Designing a minibinder against a Planococcus RepL domain

The surface this binder covers is a patch of strands and loops, with one helix at its edge, on the plasmid replication protein RepL domain-containing protein from Planococcus. It offers exposed aliphatic and aromatic side chains, bordered by charged ones.

Target sequence: MKNKNEFSFSNLETRVIKEVRKCLAEEKKETLSSGLRFITYFLRNSTSYGVLVKNTKEVEKDLNLSTYRLTKILKILECHQIIYRRKGIIGLWRT

Starting binder, 90 residues: NEEEEDDFDPDLRRRLVKEAKKLTREVLGIVRRLLREVGPGSGDPARYEALKDDEEFLKTIELVLEYDRLTIKQVRTIIEAVKYLKRRVQ

Predicted structure:
């Protein structure tokens, strides 16, 4: 594990939040707000390897979001290649 | 958040983690074989990139299984995700 990973980890988190804000900038205010809540939750609850092992129902409960709102946010973030989804897993792209 | 209370059984968790590691290694081998067959200069670049994404995912899952503490529910979720991926790539 390189020392750059620890420095880049803090920079990576800042860049991820900035990218999320950017890709949701044209959405309604509540969509942007919910998206920022989601990515903050993701960064706090993911493993060290950028993987959140929670199904969408668990995420809805933890964030108090409707299925509709969470699905919309996830689709937008996936379309912009910020996250990927596998069955019951949400992961962060590191590019 | 009460998932630890509902899923605590250390012997079962240990067995499931071992099974998840075995399955992940198996499927990673399949994906790597397919990557060699398709090749980076193939006429199907979308499939090649999808397989590269799958390889990266599986390598990440190996690290998660080795170094993160997971609940039984999380390990079962990983097992299902890897099984699903195995079906999709074949």
């Amino acid at each position: 594990m390189k020392n750059k990973n620890e420095f880049s980890f803090s920079n990576l988190e800042t860049r991820v939040i900035k990218e999320v804000r950017k890709c949701l900038a044209e959405e309604k205010k509540e969509t942007l707000s919910s998206g920022l809540r989601f990515i903050t939750y993701f960064l706090r609850n993911s493993t060290s390897y950028g993987v959140l092992v929670k199904n969408t129902k668990e995420v809805e409960k933890d964030l108090n979001l409707s299925t509709y709102r969470l699905t919309k946010i996830l689709k937008i973030l996936e379309c912009h290649q910020i996250i990927y989804r596998r069955k019951g897993i949400i992961g962060l792209w590191r590019t | 958040n009460e998932e630890e209370e509902d899923d605590f059984d250390p012997d079962l968790r240990r067995r499931l983690v071992k099974e998840a590691k075995k399955l992940t290694r198996e499927v990673l081998g399949i994906v790597r074989r397919l990557l060699r067959e398709v090749g980076p200069g193939s006429g199907d670049p979308a499939r090649y990139e999808a397989l590269k994404d799958d390889e990266e995912f599986l390598k990440t899952i190996e690290l998660v299984l080795e170094y993160d503490r997971l609940t039984i529910k999380q390990v079962r979720t990983i097992i299902e995700a890897v099984k699903y991926l195995k079906r999709r790539v074949q």

The binder meets the target with its third and fourth helices and the loop between them. Every structure and every gain or loss described here is computed, not measured. Each variant is made from the running best, initially the starting design, and its edits are carried forward only if it does better.

The first variant has isoleucine in place of Glu56, methionine in place of Asp68, leucine in place of Lys73 and arginine in place of Ile78, and its predicted binding is far inferior. It cannot be placed reliably on the target. Losing Lys73's salt bridge to target Glu58 while putting a charge beside target Val53 could both hurt.

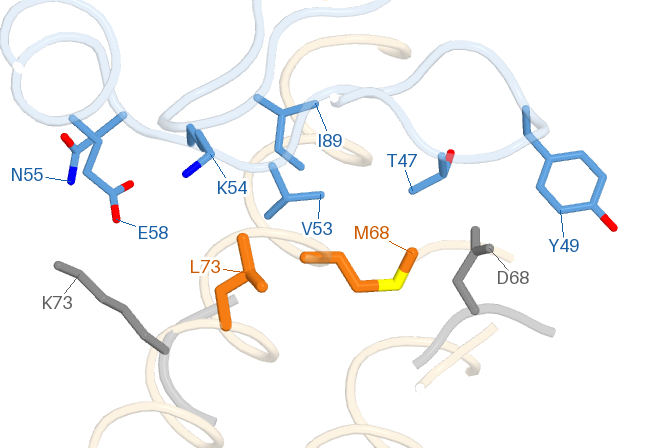
Methionine 68 and leucine 73 laid onto the earlier pose near target Thr47 and Glu58, with old side chains gray, new ones orange and target residues blue. Only one of the repeated predictions is pictured each time, with dashes for its possible hydrogen bonds; the discussion ignores those that don't recur across predictions.

With phenylalanine in place of Leu63 and lysine in place of Ile78, the binder likely binds much more loosely. The old residues lay against target Tyr49 and Val53 respectively, and the new pose is uncertain. Position 78 again receives a charge, presumably a poor partner for valine.

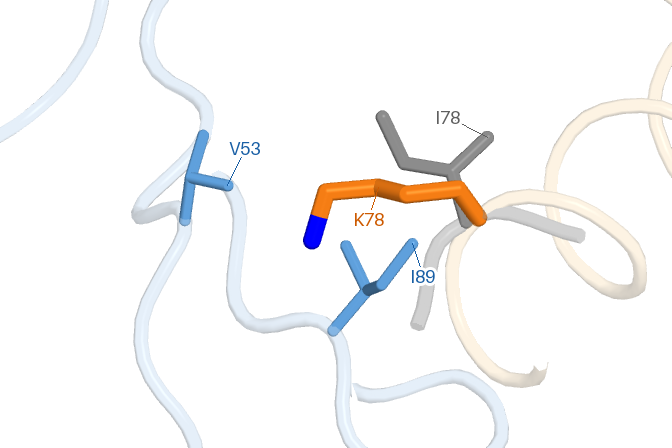
Lysine in place of Ile78, with target Val53 and Ile89.

Alanine in place of Asp68, with leucine in place of the binder's Tyr84, is predicted to bind far worse. No dependable pose emerges. Both side chains shrink, which may remove cover from their respective target partners, Thr47 and Lys87.

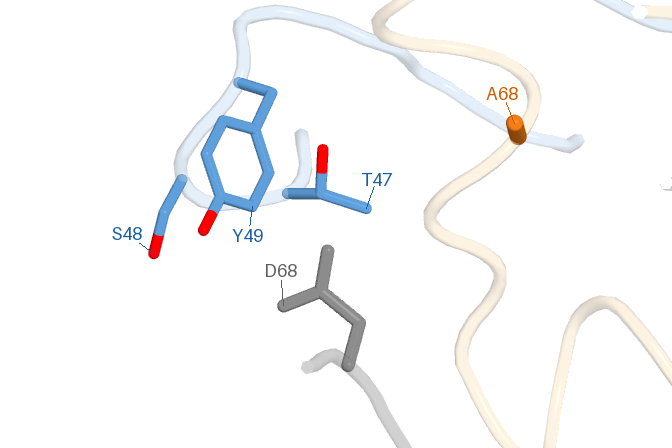
Alanine 68 laid onto the earlier pose, with target Thr47, Ser48 and Tyr49.

Isoleucine in place of Asp53 and phenylalanine in place of Tyr67 give a severely compromised predicted affinity. Yet the new residues still touch target Trp93 and Tyr49 respectively, and binder Thr60 gains contact with target Val51. The contacts do not explain this loss.

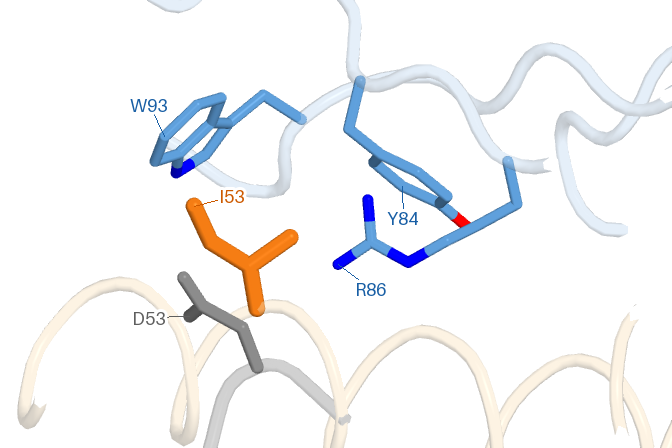
Isoleucine in place of Asp53, with target Tyr84, Arg86 and Trp93.

Modeled next are valine in place of Leu23 and serine in place of Ala81, which appear to enhance binding. Position 23, in the second helix, has no lasting target contact either way. Ala81 only grazed target Lys87 and Ile89, whereas serine hydrogen-bonds to the Lys87 backbone. That small hydroxyl is the likelier contributor, though it is not tested alone. Both edits join the running best.

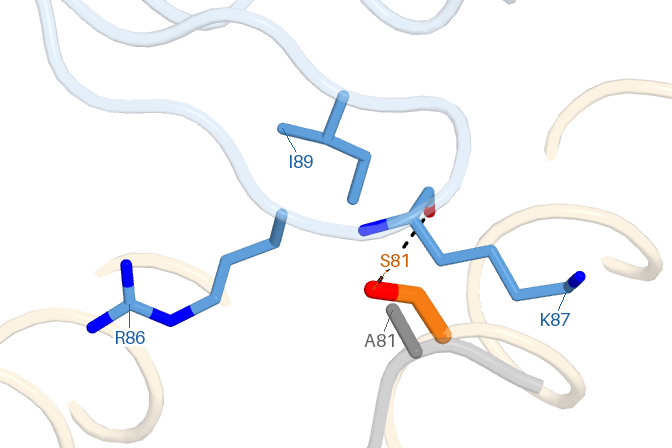
Serine in place of Ala81, with target Arg86, Lys87 and Ile89.

Set against this running best, glutamate in place of Asp54 with alanine in place of Phe57 is computed to be far inferior. The pose becomes unreliable. Asp54 formed a salt bridge with target Arg86, and Phe57 rested on target Tyr84, Arg86 and Ile89. Glutamate keeps the charge at a longer reach, but a methyl group can hardly replace that ring.

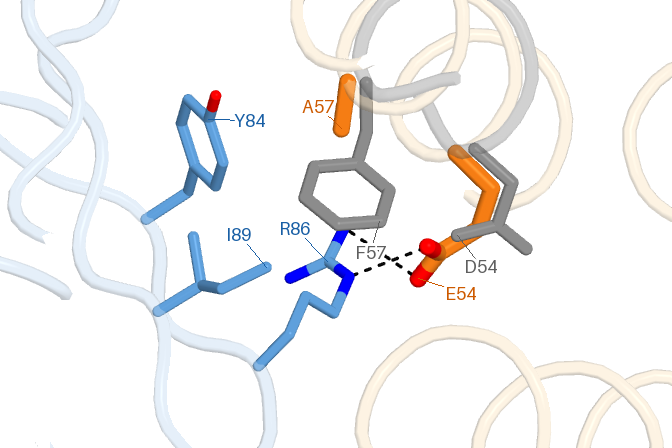
Alanine 57 and glutamate 54, with target Tyr84, Arg86 and Ile89.

With glutamine in place of Val64 and arginine in place of Tyr67, binding is likely much looser. Val64 nestled against target Thr47, Tyr49 and Val51, with Tyr67 also on Tyr49. The variant finds no convincing position, perhaps because long polar side chains suit this largely nonpolar patch poorly.

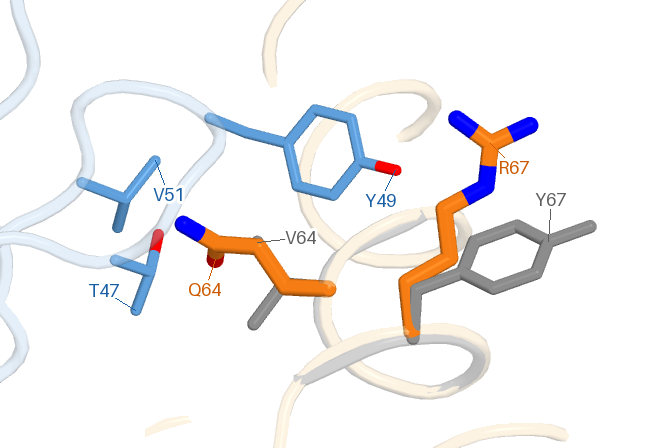
Glutamine 64 and arginine 67 laid onto the earlier pose, with target Thr47, Tyr49 and Val51.

The variant with arginine in place of Leu70 and aspartate in place of Lys73 is dropped, with far worse predicted binding. Its placement is uncertain. Leu70, in the loop, only brushed target Thr47, so the stronger suspect is aspartate, which would repel target Glu58 where lysine attracted it.

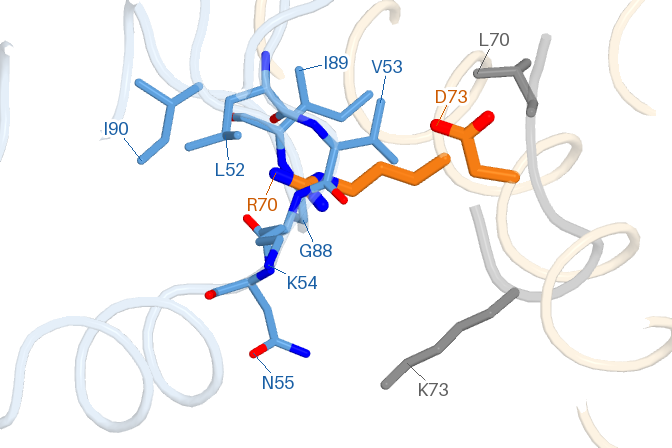
Aspartate 73 and arginine 70 laid onto the earlier pose, with target residues including Val53, Lys54 and Ile89.

Introducing lysine in place of Asp54 and histidine in place of Lys73 sharply lowers the predicted affinity. Lys54 scarcely reaches the like-charged target Arg86, and His73 keeps a hydrogen bond to target Glu58 but no salt bridge. Losing both ion pairs plausibly accounts for the drop.

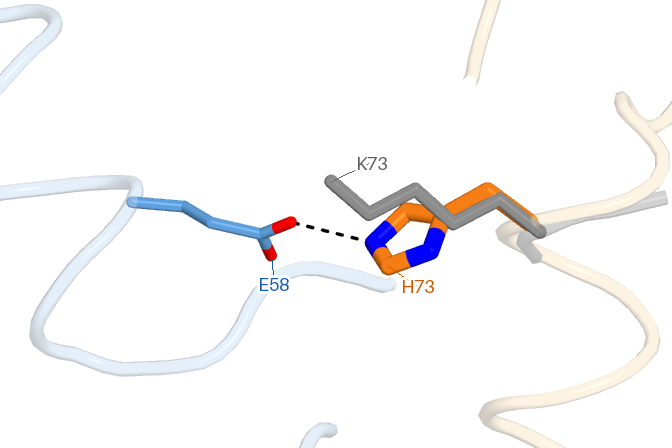
Histidine in place of Lys73, with target Glu58.

Arginine in place of Glu56, modeled with glutamate in place of Gln74, appears to strengthen binding. Glu56 had no stable partner, but arginine lies against target Trp93, and a guanidinium group is well suited to an indole ring. Position 74 touches target Val53 as before. The new contact is the visible gain, though credit cannot be divided, and both edits are carried forward.

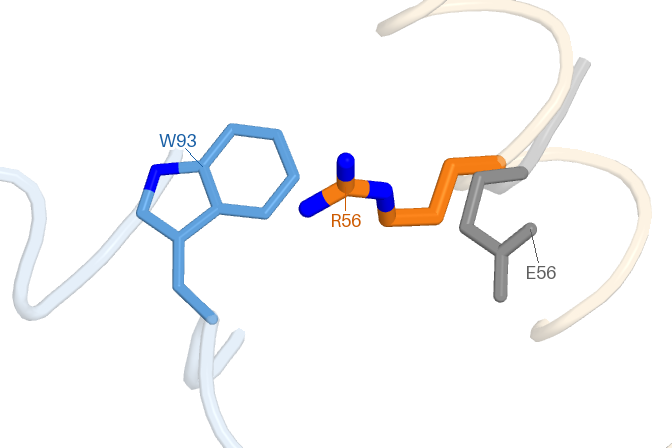
Arginine in place of Glu56, with target Trp93.

A variant with glutamine in place of Asp54, methionine in place of both Tyr67 and Asp68, and tryptophan in place of Glu80 is far inferior to the running best in predicted binding. It has no trustworthy pose. Glu80 had no settled contact, but the other edits remove the charge facing target Arg86, the ring on target Tyr49 and the carboxylate now hydrogen-bonded to target Thr47.

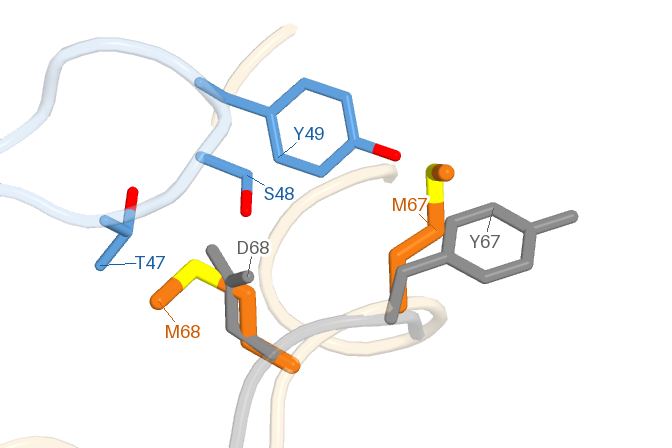
Methionines 67 and 68 laid onto the earlier pose, with target Thr47, Ser48 and Tyr49.

With threonine in place of Asp54, tryptophan in place of Leu63, aspartate in place of Glu74 and leucine in place of Ile78, the binder likely holds much more weakly. Its position is unresolved. The charge pairing with target Arg86 is gone, tryptophan may crowd target Tyr49, and two residues on target Val53 change shape, so the causes are inseparable.

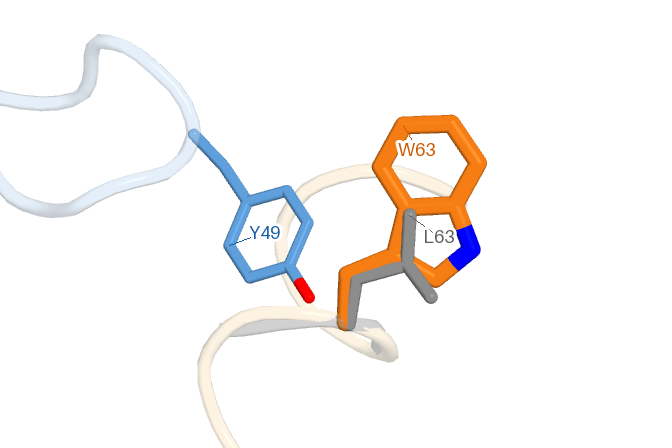
Tryptophan 63 laid onto the earlier pose, with target Tyr49.

Aspartate in place of Glu2, with leucine in place of Phe57, is expected to bind far worse. Again the pose is doubtful. Glu2, in the first helix, made no persistent target contact, which points toward position 57. Leucine, like alanine, probably cannot span target Tyr84, Arg86 and Ile89 as a flat ring does.

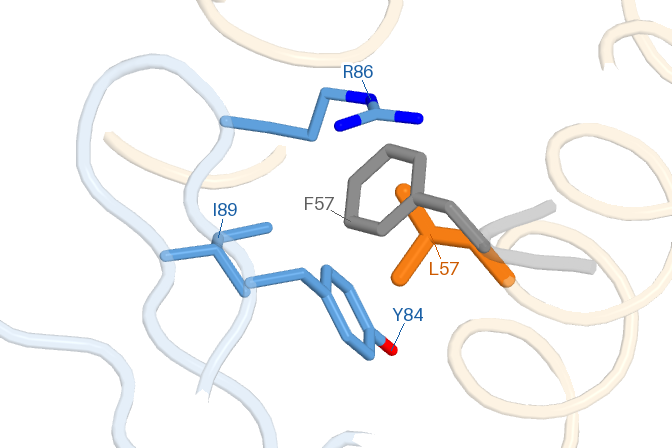
Leucine in place of Phe57, with target Tyr84, Arg86 and Ile89.

Introduced together, asparagine in place of Asp9, glutamine in place of Glu49, histidine in place of Tyr67 and aspartate in place of Glu80 improve the predicted affinity. Binder positions 9 and 49 have no regular target contact before or after. His67 keeps a ring against target Tyr49 and adds a hydrogen bond to it, while Asp80 newly lies against target Lys87 in a salt bridge. Nearby, Val64 regains contact with target Thr47, and Asp68 trades its Thr47 hydrogen bond and Tyr49 contact for a hold on target Ser48, including its backbone. Either new pairing could drive the gain, and all four edits enter the running best.

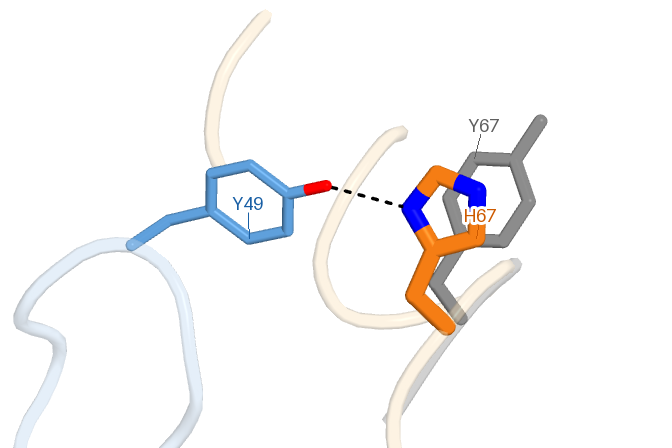
Histidine in place of Tyr67, with target Tyr49.

Modeling aspartate in place of Arg56 and histidine in place of Ser81 suggests greatly impaired binding. The binder cannot be positioned with confidence. Aspartate is probably too short to cover target Trp93, and histidine may be too large where serine bonded to the target Lys87 backbone.

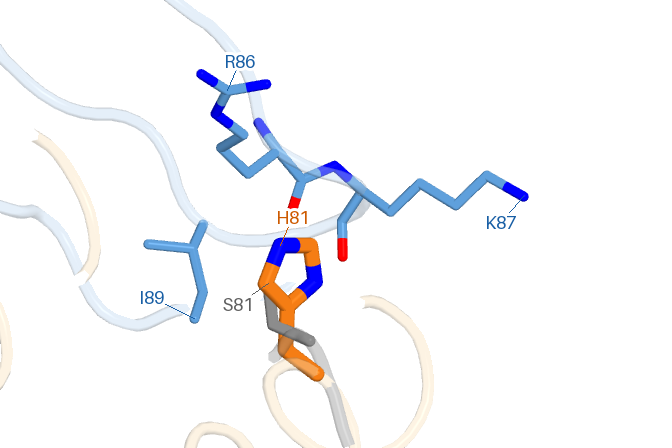
Histidine in place of Ser81, with target Arg86, Lys87 and Ile89.

Against the running best, glutamine in place of Arg56 with tyrosine in place of Glu74 gives far inferior computed binding. The two still touch target Trp93 and Val53 respectively. Elsewhere, however, His67 loses its hydrogen bond to target Tyr49, and Val64 and Asp68 lose packing with target Thr47 and Ser48. The binder may have shifted slightly, and simply touching Trp93 seems insufficient.

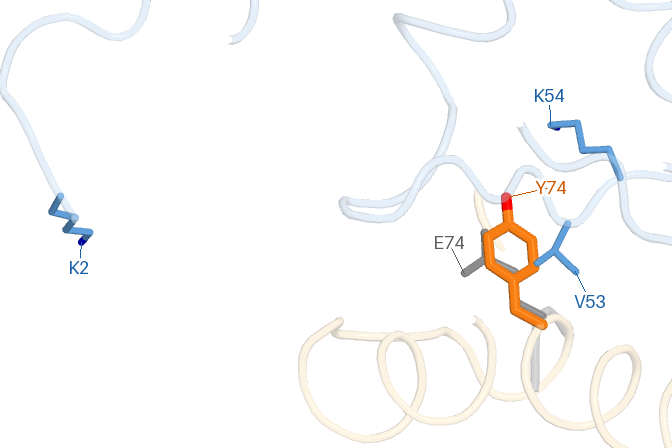
Tyrosine in place of Glu74, with target Lys2, Val53 and Lys54.

With tryptophan in place of Arg56 and leucine in place of Ser81, the binder likely binds far less tightly. No credible pose is found. Tryptophan offers target Trp93 a ring but no charge, and leucine adds bulk without a hydroxyl for the target Lys87 backbone; either could be responsible.

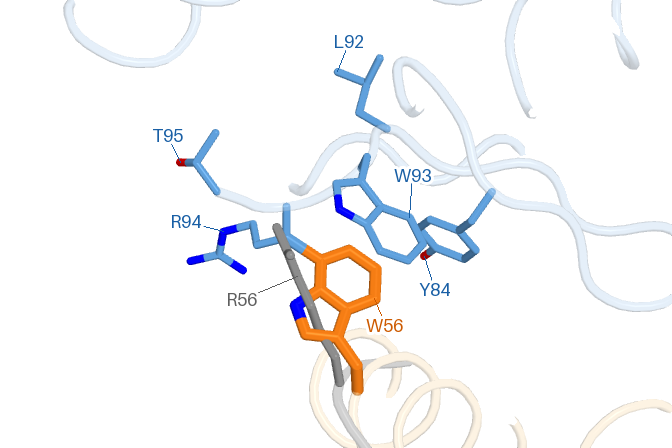
Tryptophan in place of Arg56, with target Tyr84, Trp93 and Arg94.

The variant with tryptophan in place of Val64 and leucine in place of Asp68 is dropped, its predicted binding much worse. Its orientation is unsettled. Tryptophan may overfill valine's niche among target Thr47, Tyr49 and Val51, and a leucine side chain cannot supply Asp68's hydrogen bonds to target Ser48.

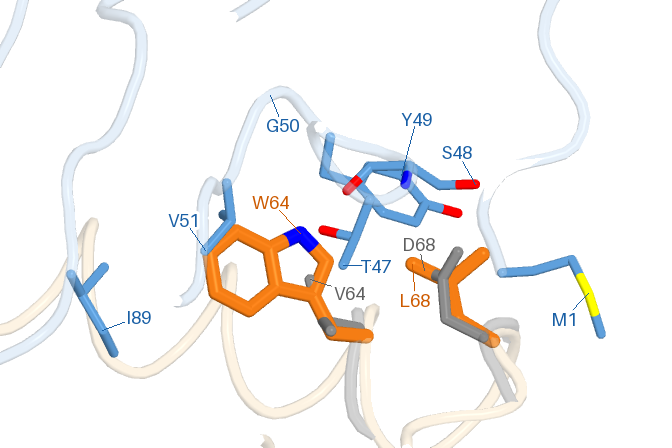
Tryptophan 64 and leucine 68 laid onto the earlier pose, with target Thr47, Ser48, Tyr49 and Val51.

The overall best carries Asn9, Val23, Gln49, Arg56, His67, Glu74, Asp80 and Ser81. It is predicted to bind far better than the starting design, with a confidently modeled interface.

Final sequence: NEEEEDDFNPDLRRRLVKEAKKVTREVLGIVRRLLREVGPGSGDPARYQALKDDERFLKTIELVLEHDRLTIKEVRTIIDSVKYLKRRVQ

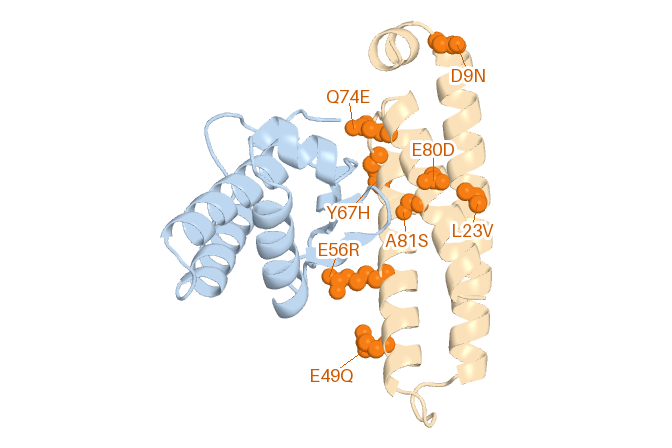
The final complex, with the target pale blue, the binder pale orange and side chains that differ from the start as orange spheres.

Since edits always came in groups, the preferences at single positions are inferences. The predictions favor a close-fitting nonpolar center: Phe57 over target Tyr84, Arg86 and Ile89, modest aliphatic residues at 63 and 64 by target Tyr49 and Val51, and Ile78 with Glu74 and Thr77 at target Val53. Around it they favor complementary charges, with Asp54 facing target Arg86, Lys73 facing target Glu58 and Asp80 facing target Lys87, which the binder's Tyr84 also covers. Arg56 accompanies Asp53 on target Trp93. Compact hydrogen-bonding side chains complete the interface: His67 for target Tyr49, Asp68 for target Ser48 and Ser81 for the target Lys87 backbone. The predictions argue against shrinking Phe57, adding bulk at 63, 64 or 81, putting a positive charge at 78, making 68 nonpolar, and neutralizing or reversing the charges at 54 and 73.